Student: The surface this nanobody covers combines strands and helices of a GIY-YIG domain-containing protein from the Bacteroidota/Chlorobiota group.

The target is MNTKKENRNAYGLMKFRKGVFQLRNKKSGKLYLQMSEDLEQAFNSDKFKLRTGLHPNKELQNDWAKSGSDNFEFSILDELKAEESSSGIKIKSELKEFLELHRNELIKKVFTLY

The starting binder is EVQLLESGGGLVQAGDSLRLSCAASGRTSSIYAMGWFRQAPGKEREFVAAIVWLSGNTYYADSVKGRFTISRDNAKNTVYLQMNSLKPEDTAIYYCAAGDELNVAYLRDEDFYAYWGQGTQVTVSS

This is the structural model for those sequences.
Amino acid sequence: MNTKKENRNAYGLMKFRKGVFQLRNKKSGKLYLQMSEDLEQAFNSDKFKLRTGLHPNKELQNDWAKSGSDNFEFSILDELKAEESSSGIKIKSELKEFLELHRNELIKKVFTLY
Amino acid sequence: EVQLLESGGGLVQAGDSLRLSCAASGRTSSIYAMGWFRQAPGKEREFVAAIVWLSGNTYYADSVKGRFTISRDNAKNTVYLQMNSLKPEDTAIYYCAAGDELNVAYLRDEDFYAYWGQGTQVTVSS
């Protein structure tokens, strides 16, 4: 088991996994999709917003408040394998396109999205 | 339902190459990912390679990295496994699998895959 100091040091040297994550409403099957430059931390960031009532997606926020966190499941939908030399601006642009690609595909597959 | 049909297996010599194919039919629009697993005599079935259908991202077992390449042909609903520099320890029944669960973390787990082919024998002689 690593110490907190060792975990912070390893974390600071790691390349962050980038891509699209999802939150699935287990009752309805409805999916919230979002891009992240750090998939390892993506759920914690959105979970914090949902717990504090500050999530920008109102419908997701309402459903979370009604049914609670146990009704939602986090998963990584797909990873963006960007070139290491890519700029931060280019990476954000690629993530937006990657997110739209997956949103459009799920709509074609008749999923309902937040 | 999805049906999977493997082809391309056979007997080859060490160092040779072989290409496996797996054609998917039926409700193929539900496929999120496809993969290859293999089972040698007396051993548990193990992950070989997977491809996420939409993005084309690929994943490999360490034992085959650099030698095997998984690819897809969207028009034919087919995945391929190009196996180069074959070794006797690659001898196994190779199974094609397809999954409809939207979760990259489980692509190496055989329980992720709902649909399986019948398998194709690959034998590599020394």

Numbering runs sequentially along each chain, with no antibody scheme. How do they meet?

Tutor: The binder's CDR3 lies along the target strand around I76, and CDR1 touches target L77. CDR2 reaches the target's acidic D78 and E79 and the helix bearing F98. These structures are computed, and every verdict on binding is a prediction from a modelled interface, not a measurement.

Student: Starting with the binder changes V52→I + N103→D, what happens to the predicted strength of the complex?

Tutor: Nothing notable. In CDR2, I52 only grazes target D78, as valine does. In CDR3, D103 settles against target S75, but elsewhere binder Y59 loses its hydrogen bond to target E79. The starting sequence remains our working design.

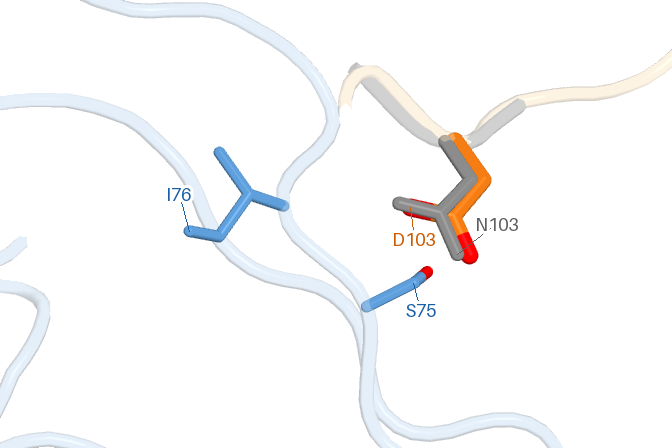
N103→D near target S75 and I76, with the old side chain gray, the new one orange and target residues blue, as in the other close-ups. These views use one predicted model apiece and draw its polar contacts as dashes; the text counts only contacts that most of the models share.

Student: Is the target predicted to be bound less tightly after L102→T + V104→L?

Tutor: Yes, less tightly. In CDR3, T102 hydrogen-bonds to target Q22 but lacks leucine's contact with target F111, while L104 keeps the backbone pairing with target I76. Lost hydrophobic packing may be responsible, though the changes aren't separated. Neither is kept.

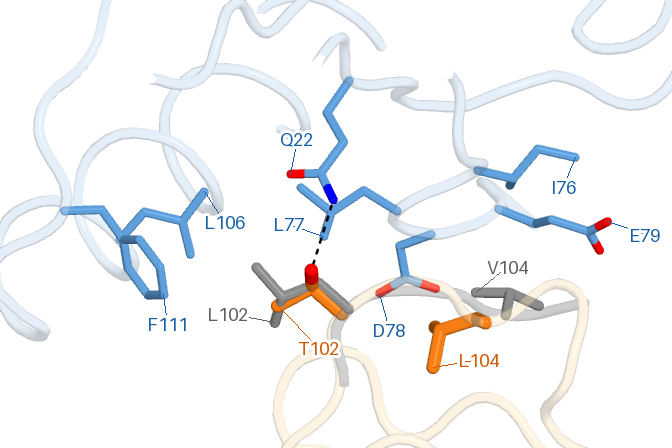
L102→T + V104→L among target Q22, I76, L77, D78 and F111.

Student: Could Y32→F + S55→F cost the binder some of its predicted grip?

Tutor: Yes, the grip loosens greatly, and the mutant has no reliable placement. Each change removes a hydroxyl: Y32 in CDR1 bonds to the backbone of target L77, and S55 in CDR2 to target D78. A ring at 55 might also crowd target F98, but I can't apportion the blame.

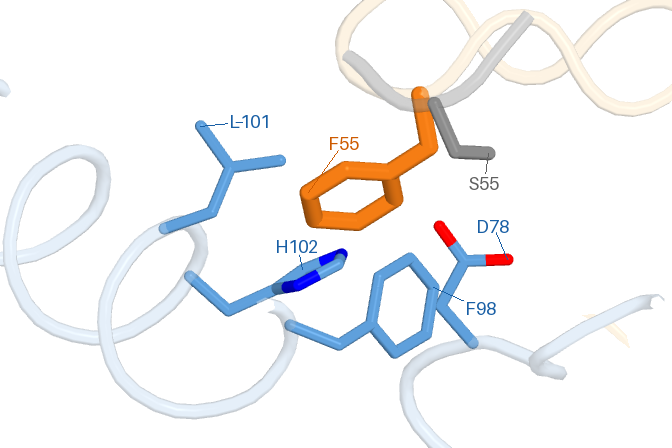
S55→F laid onto the earlier design's pose, beside target D78, F98, L101 and H102.

Student: What's the predicted effect of N103→D + A105→D on binding?

Tutor: Positive. D103 again rests on target S75. Further along CDR3, A105 has no lasting contact, whereas D105 forms a salt bridge with target R17. That charge pairing is the likelier cause, since the earlier mutant carrying D103 gains nothing, though D105 isn't tested alone. Both changes enter the working design.

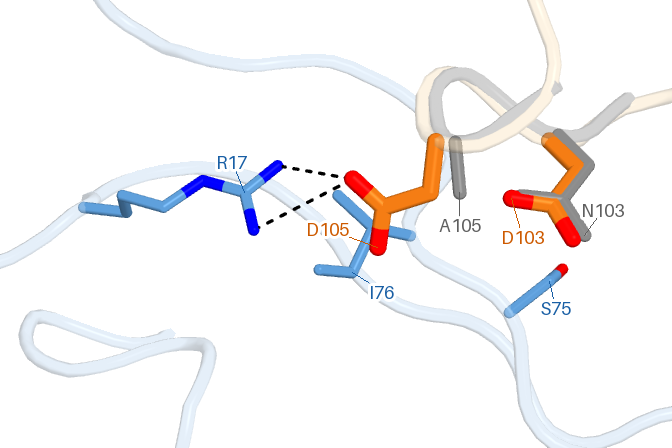
N103→D + A105→D with target R17, S75 and I76.

Student: What does N57→Y do to the modelled strength of the complex?

Tutor: It weakens it sharply. N57 in CDR2 hydrogen-bonds to target D78 and the backbone of target E79. Tyrosine gives up those bonds and lies against target E79, L80, K81 and F98. Broader packing apparently cannot replace a small, well-placed amide, so N57 stays.

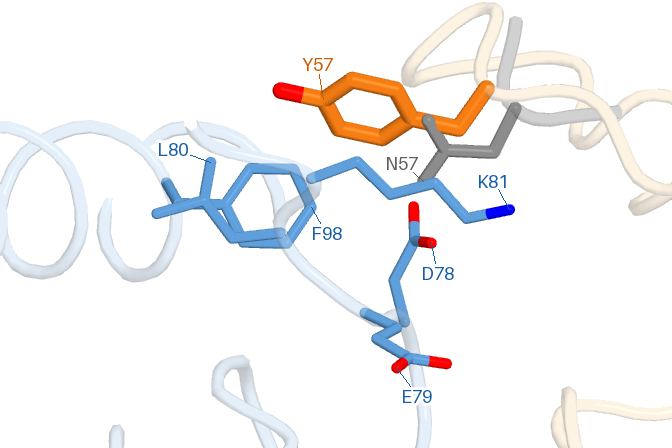
N57→Y amid target D78, E79, L80, K81 and F98.

Student: Should we expect the target to be held less tightly after Y106→G?

Tutor: No, more tightly, and G106 joins the working design. Neither residue at this CDR3 position touches the target consistently, so the contacts don't explain the gain. Glycine might let the loop adopt a more suitable shape, but that is a guess.

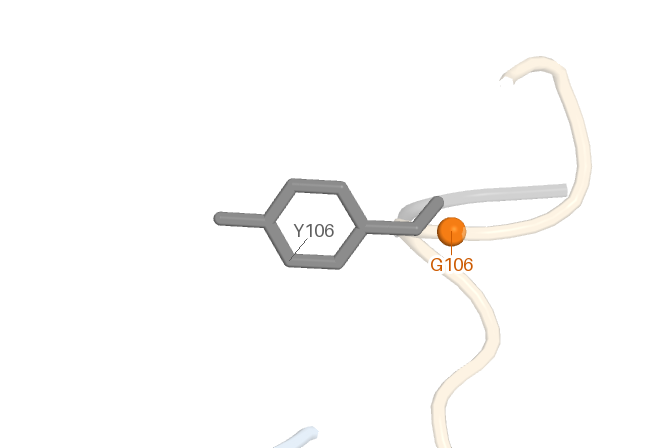
Y106→G, with no target residue near enough to draw.

Student: Could S29→E + V104→Y cost some grip in the model?

Tutor: Yes, the grip loosens. In CDR1, E29 only brushes target K109, as serine does. Y104 keeps the backbone pairing, spreads across target I76 through E79 and hydrogen-bonds to E79. However, binder Y59 loses its own bond to E79, and binder D103 leaves target S75. The large ring may gain contacts at its neighbours' expense. We keep neither change.

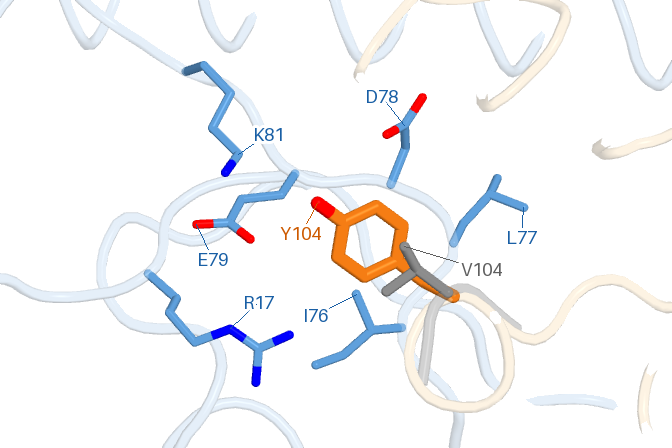
V104→Y beside target I76, L77, D78 and E79.

Student: How is S55→T + D105→Y predicted to affect binding?

Tutor: Negatively, and by a lot. T55 preserves serine's contacts with target D78 and F98. Y105 lies on target I76 and E79 but offers target R17 only a neutral hydrogen bond. I suspect the missing salt bridge, although threonine could contribute.

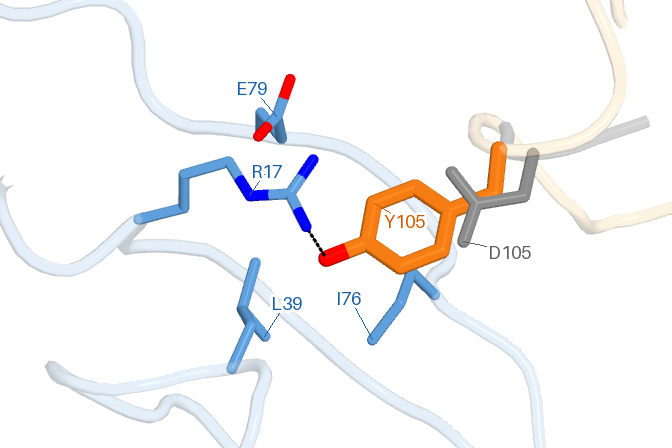
D105→Y with target R17, L39, I76 and E79.

Student: What do Y32→S + V52→I do to the computed strength of the complex?

Tutor: Nothing notable, so the working design stands. S32 trades tyrosine's bond to target L77 for one to target K109, and I52 leans on target D78. Binder I31 and L102 lose backbone bonds to target K109 and Q22, respectively. The gains and losses may cancel, and Y32 looks replaceable in this setting.

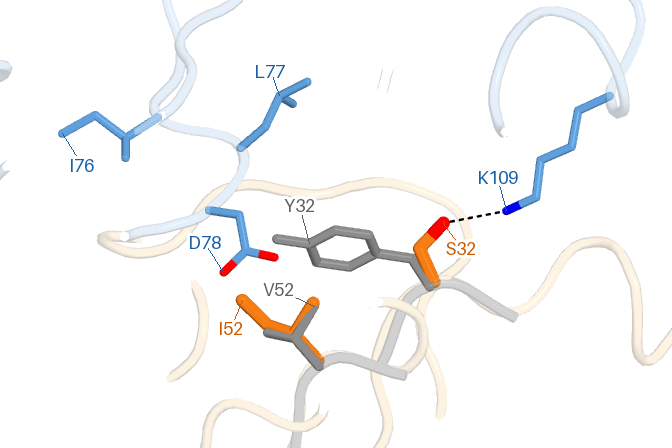
Y32→S + V52→I near target I76, L77, D78 and K109.

Student: Will predicted binding be less tight after Y59→R + D105→L?

Tutor: Yes, much less tight. In CDR2, R59 replaces tyrosine's hydrogen bond to target E79 with a salt bridge, but brings positive charge close to target K81. L105 rests on target I76 and cannot pair with R17. Repulsion and the lost charge pair could each hurt.

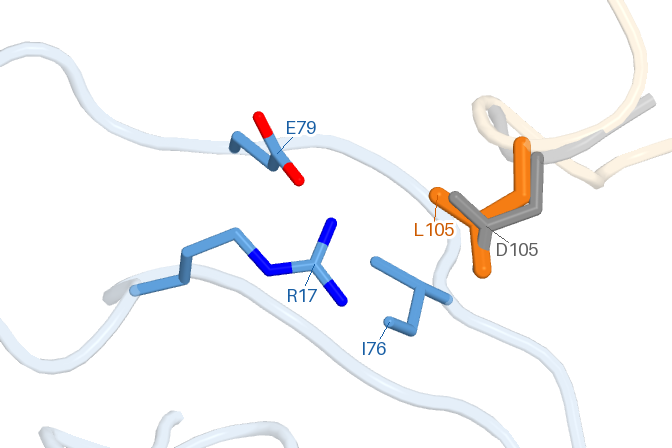
D105→L with target R17, I76 and E79.

Student: Could S55→T + D105→G loosen the modelled grip?

Tutor: Yes, severely, and no dependable binding arrangement emerges. Glycine has no side chain to offer target R17, which fits the other losses at binder position 105. But T55 is present again, so its share remains unknown.

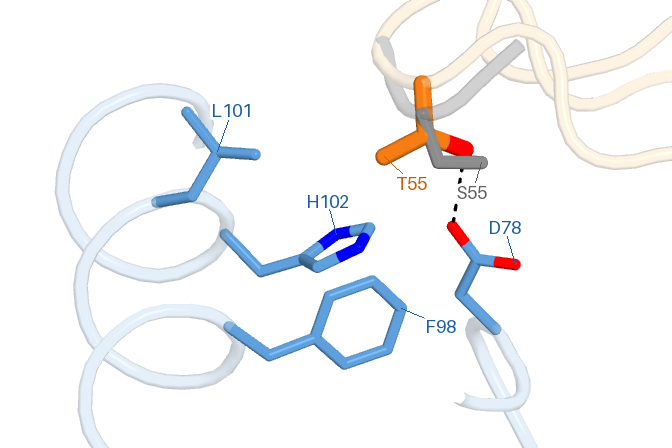
S55→T beside target D78, F98, L101 and H102.

Student: What's the predicted effect of V52→I alone?

Tutor: Neutral. The longer side chain makes fuller contact with target D78, while binder L102 slips off target F111. An extra carbon against a charged residue seems to offer little, and V52 stays.

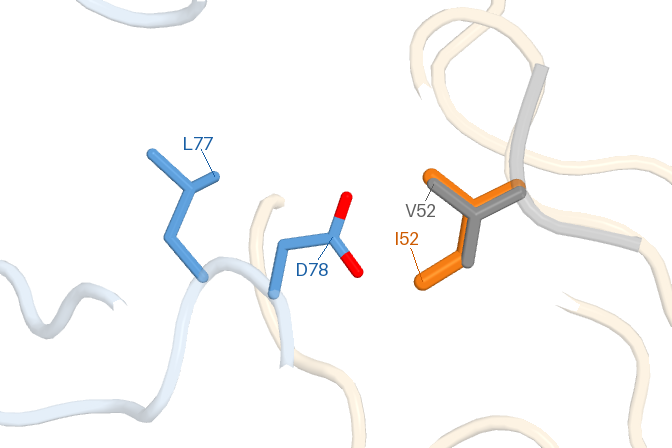
V52→I next to target L77 and D78.

Student: What do N57→F + D105→Y do to the expected strength of the complex?

Tutor: They weaken it greatly, leaving no trustworthy pose to inspect. Phenylalanine cannot make asparagine's side-chain hydrogen bonds around target D78 and E79, and tyrosine lacks the charge to pair with target R17. Either loss might suffice.

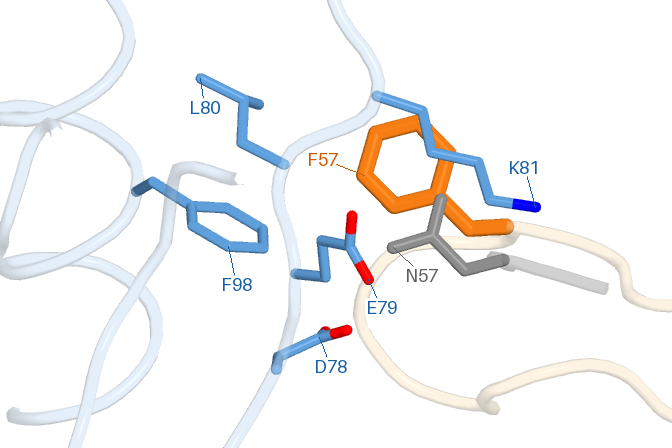
N57→F among target D78, E79, L80, K81 and F98.

Student: Is the target modelled as less tightly bound after Y59→W?

Tutor: Yes, less tightly. Tyrosine both rests on target E79 and hydrogen-bonds to it, whereas tryptophan merely skims target D78. Binder D105 also ends up near the like-charged E79. An aromatic ring alone seems insufficient here, so Y59 stays.

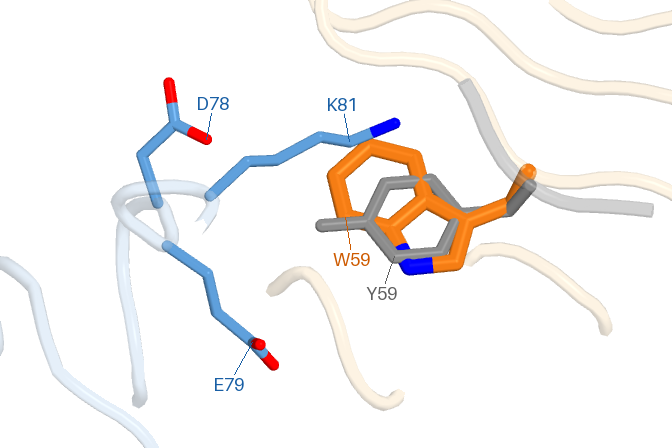
Y59→W near target D78, E79 and K81.

Student: Could S29→T cost the binder any predicted grip?

Tutor: No, the grip stays about as before. Both small polar residues hardly reach target K109, so the added methyl probably has little to act on. The working design keeps serine.

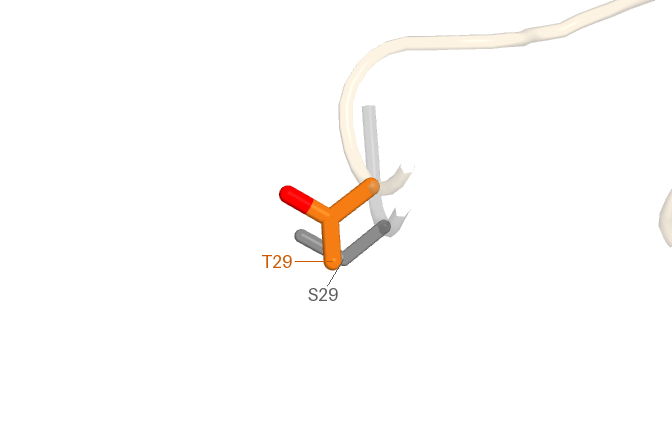
S29→T, with no target residue close enough to show.

Student: And the computed effect of G106→Y + R108→Y?

Tutor: Negative. Neither CDR3 position holds a steady contact with the target, before or after, so contacts give no explanation. Restoring Y106 plausibly undoes the earlier gain, though R108→Y may also matter.

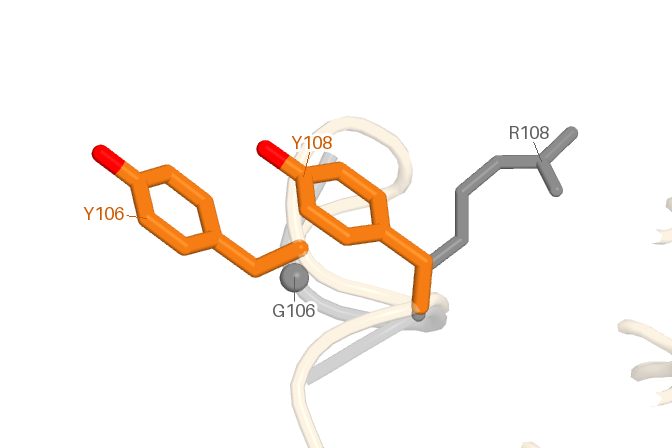
G106→Y + R108→Y, with no target residue within drawing range.

Student: What does G99→T do to the predicted strength of the complex?

Tutor: Nothing notable. This CDR3 position makes no stable contact with the target as either glycine or threonine, and the change isn't kept.

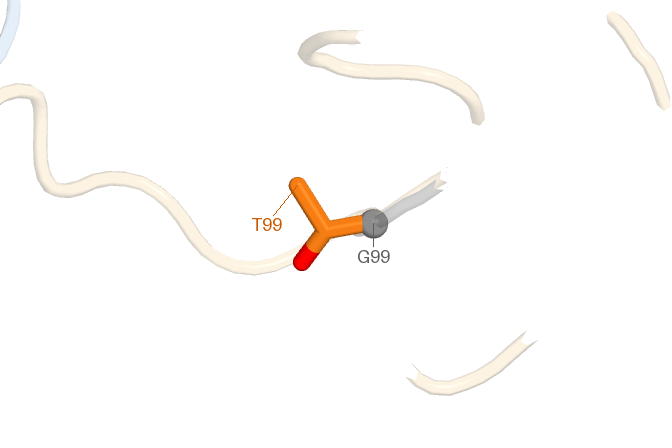
G99→T, with no target residue nearby to draw.

Student: Which design comes out best overall?

Tutor: The one carrying N103→D + A105→D + Y106→G. It is predicted to bind far better than the start, with a confidently modelled interface.

Its sequence is EVQLLESGGGLVQAGDSLRLSCAASGRTSSIYAMGWFRQAPGKEREFVAAIVWLSGNTYYADSVKGRFTISRDNAKNTVYLQMNSLKPEDTAIYYCAAGDELDVDGLRDEDFYAYWGQGTQVTVSS

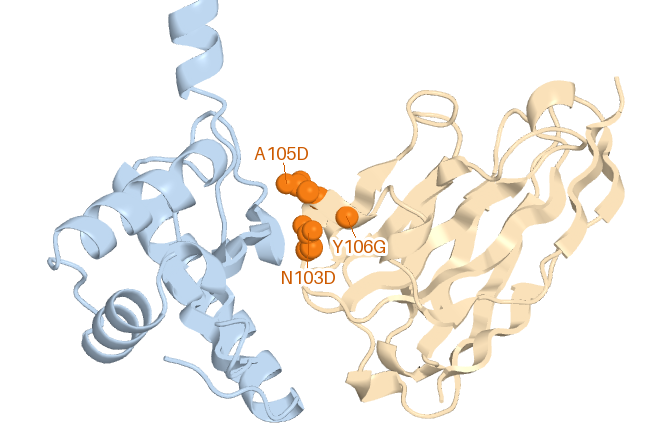
The whole final complex, with the target pale blue, the binder pale orange and side chains that differ from the start as orange spheres.

Student: So what does this target want from a binder?

Tutor: In CDR3, the predictions favor an acidic residue at 105 facing target R17. Every mutant that replaces D105 fares far worse, though each carries another change. They also favor hydrophobic L102 against target L77 and F111, compact V104 pairing its backbone with target I76, and glycine over tyrosine at 106.

In CDR2, they favor hydrogen-bonding side chains facing the target's acidic patch: S55 to D78, N57 to D78 and the E79 backbone, and Y59 to E79. Binder L54, never varied, packs against the target helix at L101, H102 and E105. Binder positions 29, 52 and 99 tolerate the modest changes tried.

The predictions argue against rings at binder position 57, tryptophan at 59 and, less certainly, bulk at 55 or 104 or positive charge beside target K81. On this surface, added packing tends not to repay the loss of a well-placed hydrogen bond or charge pair.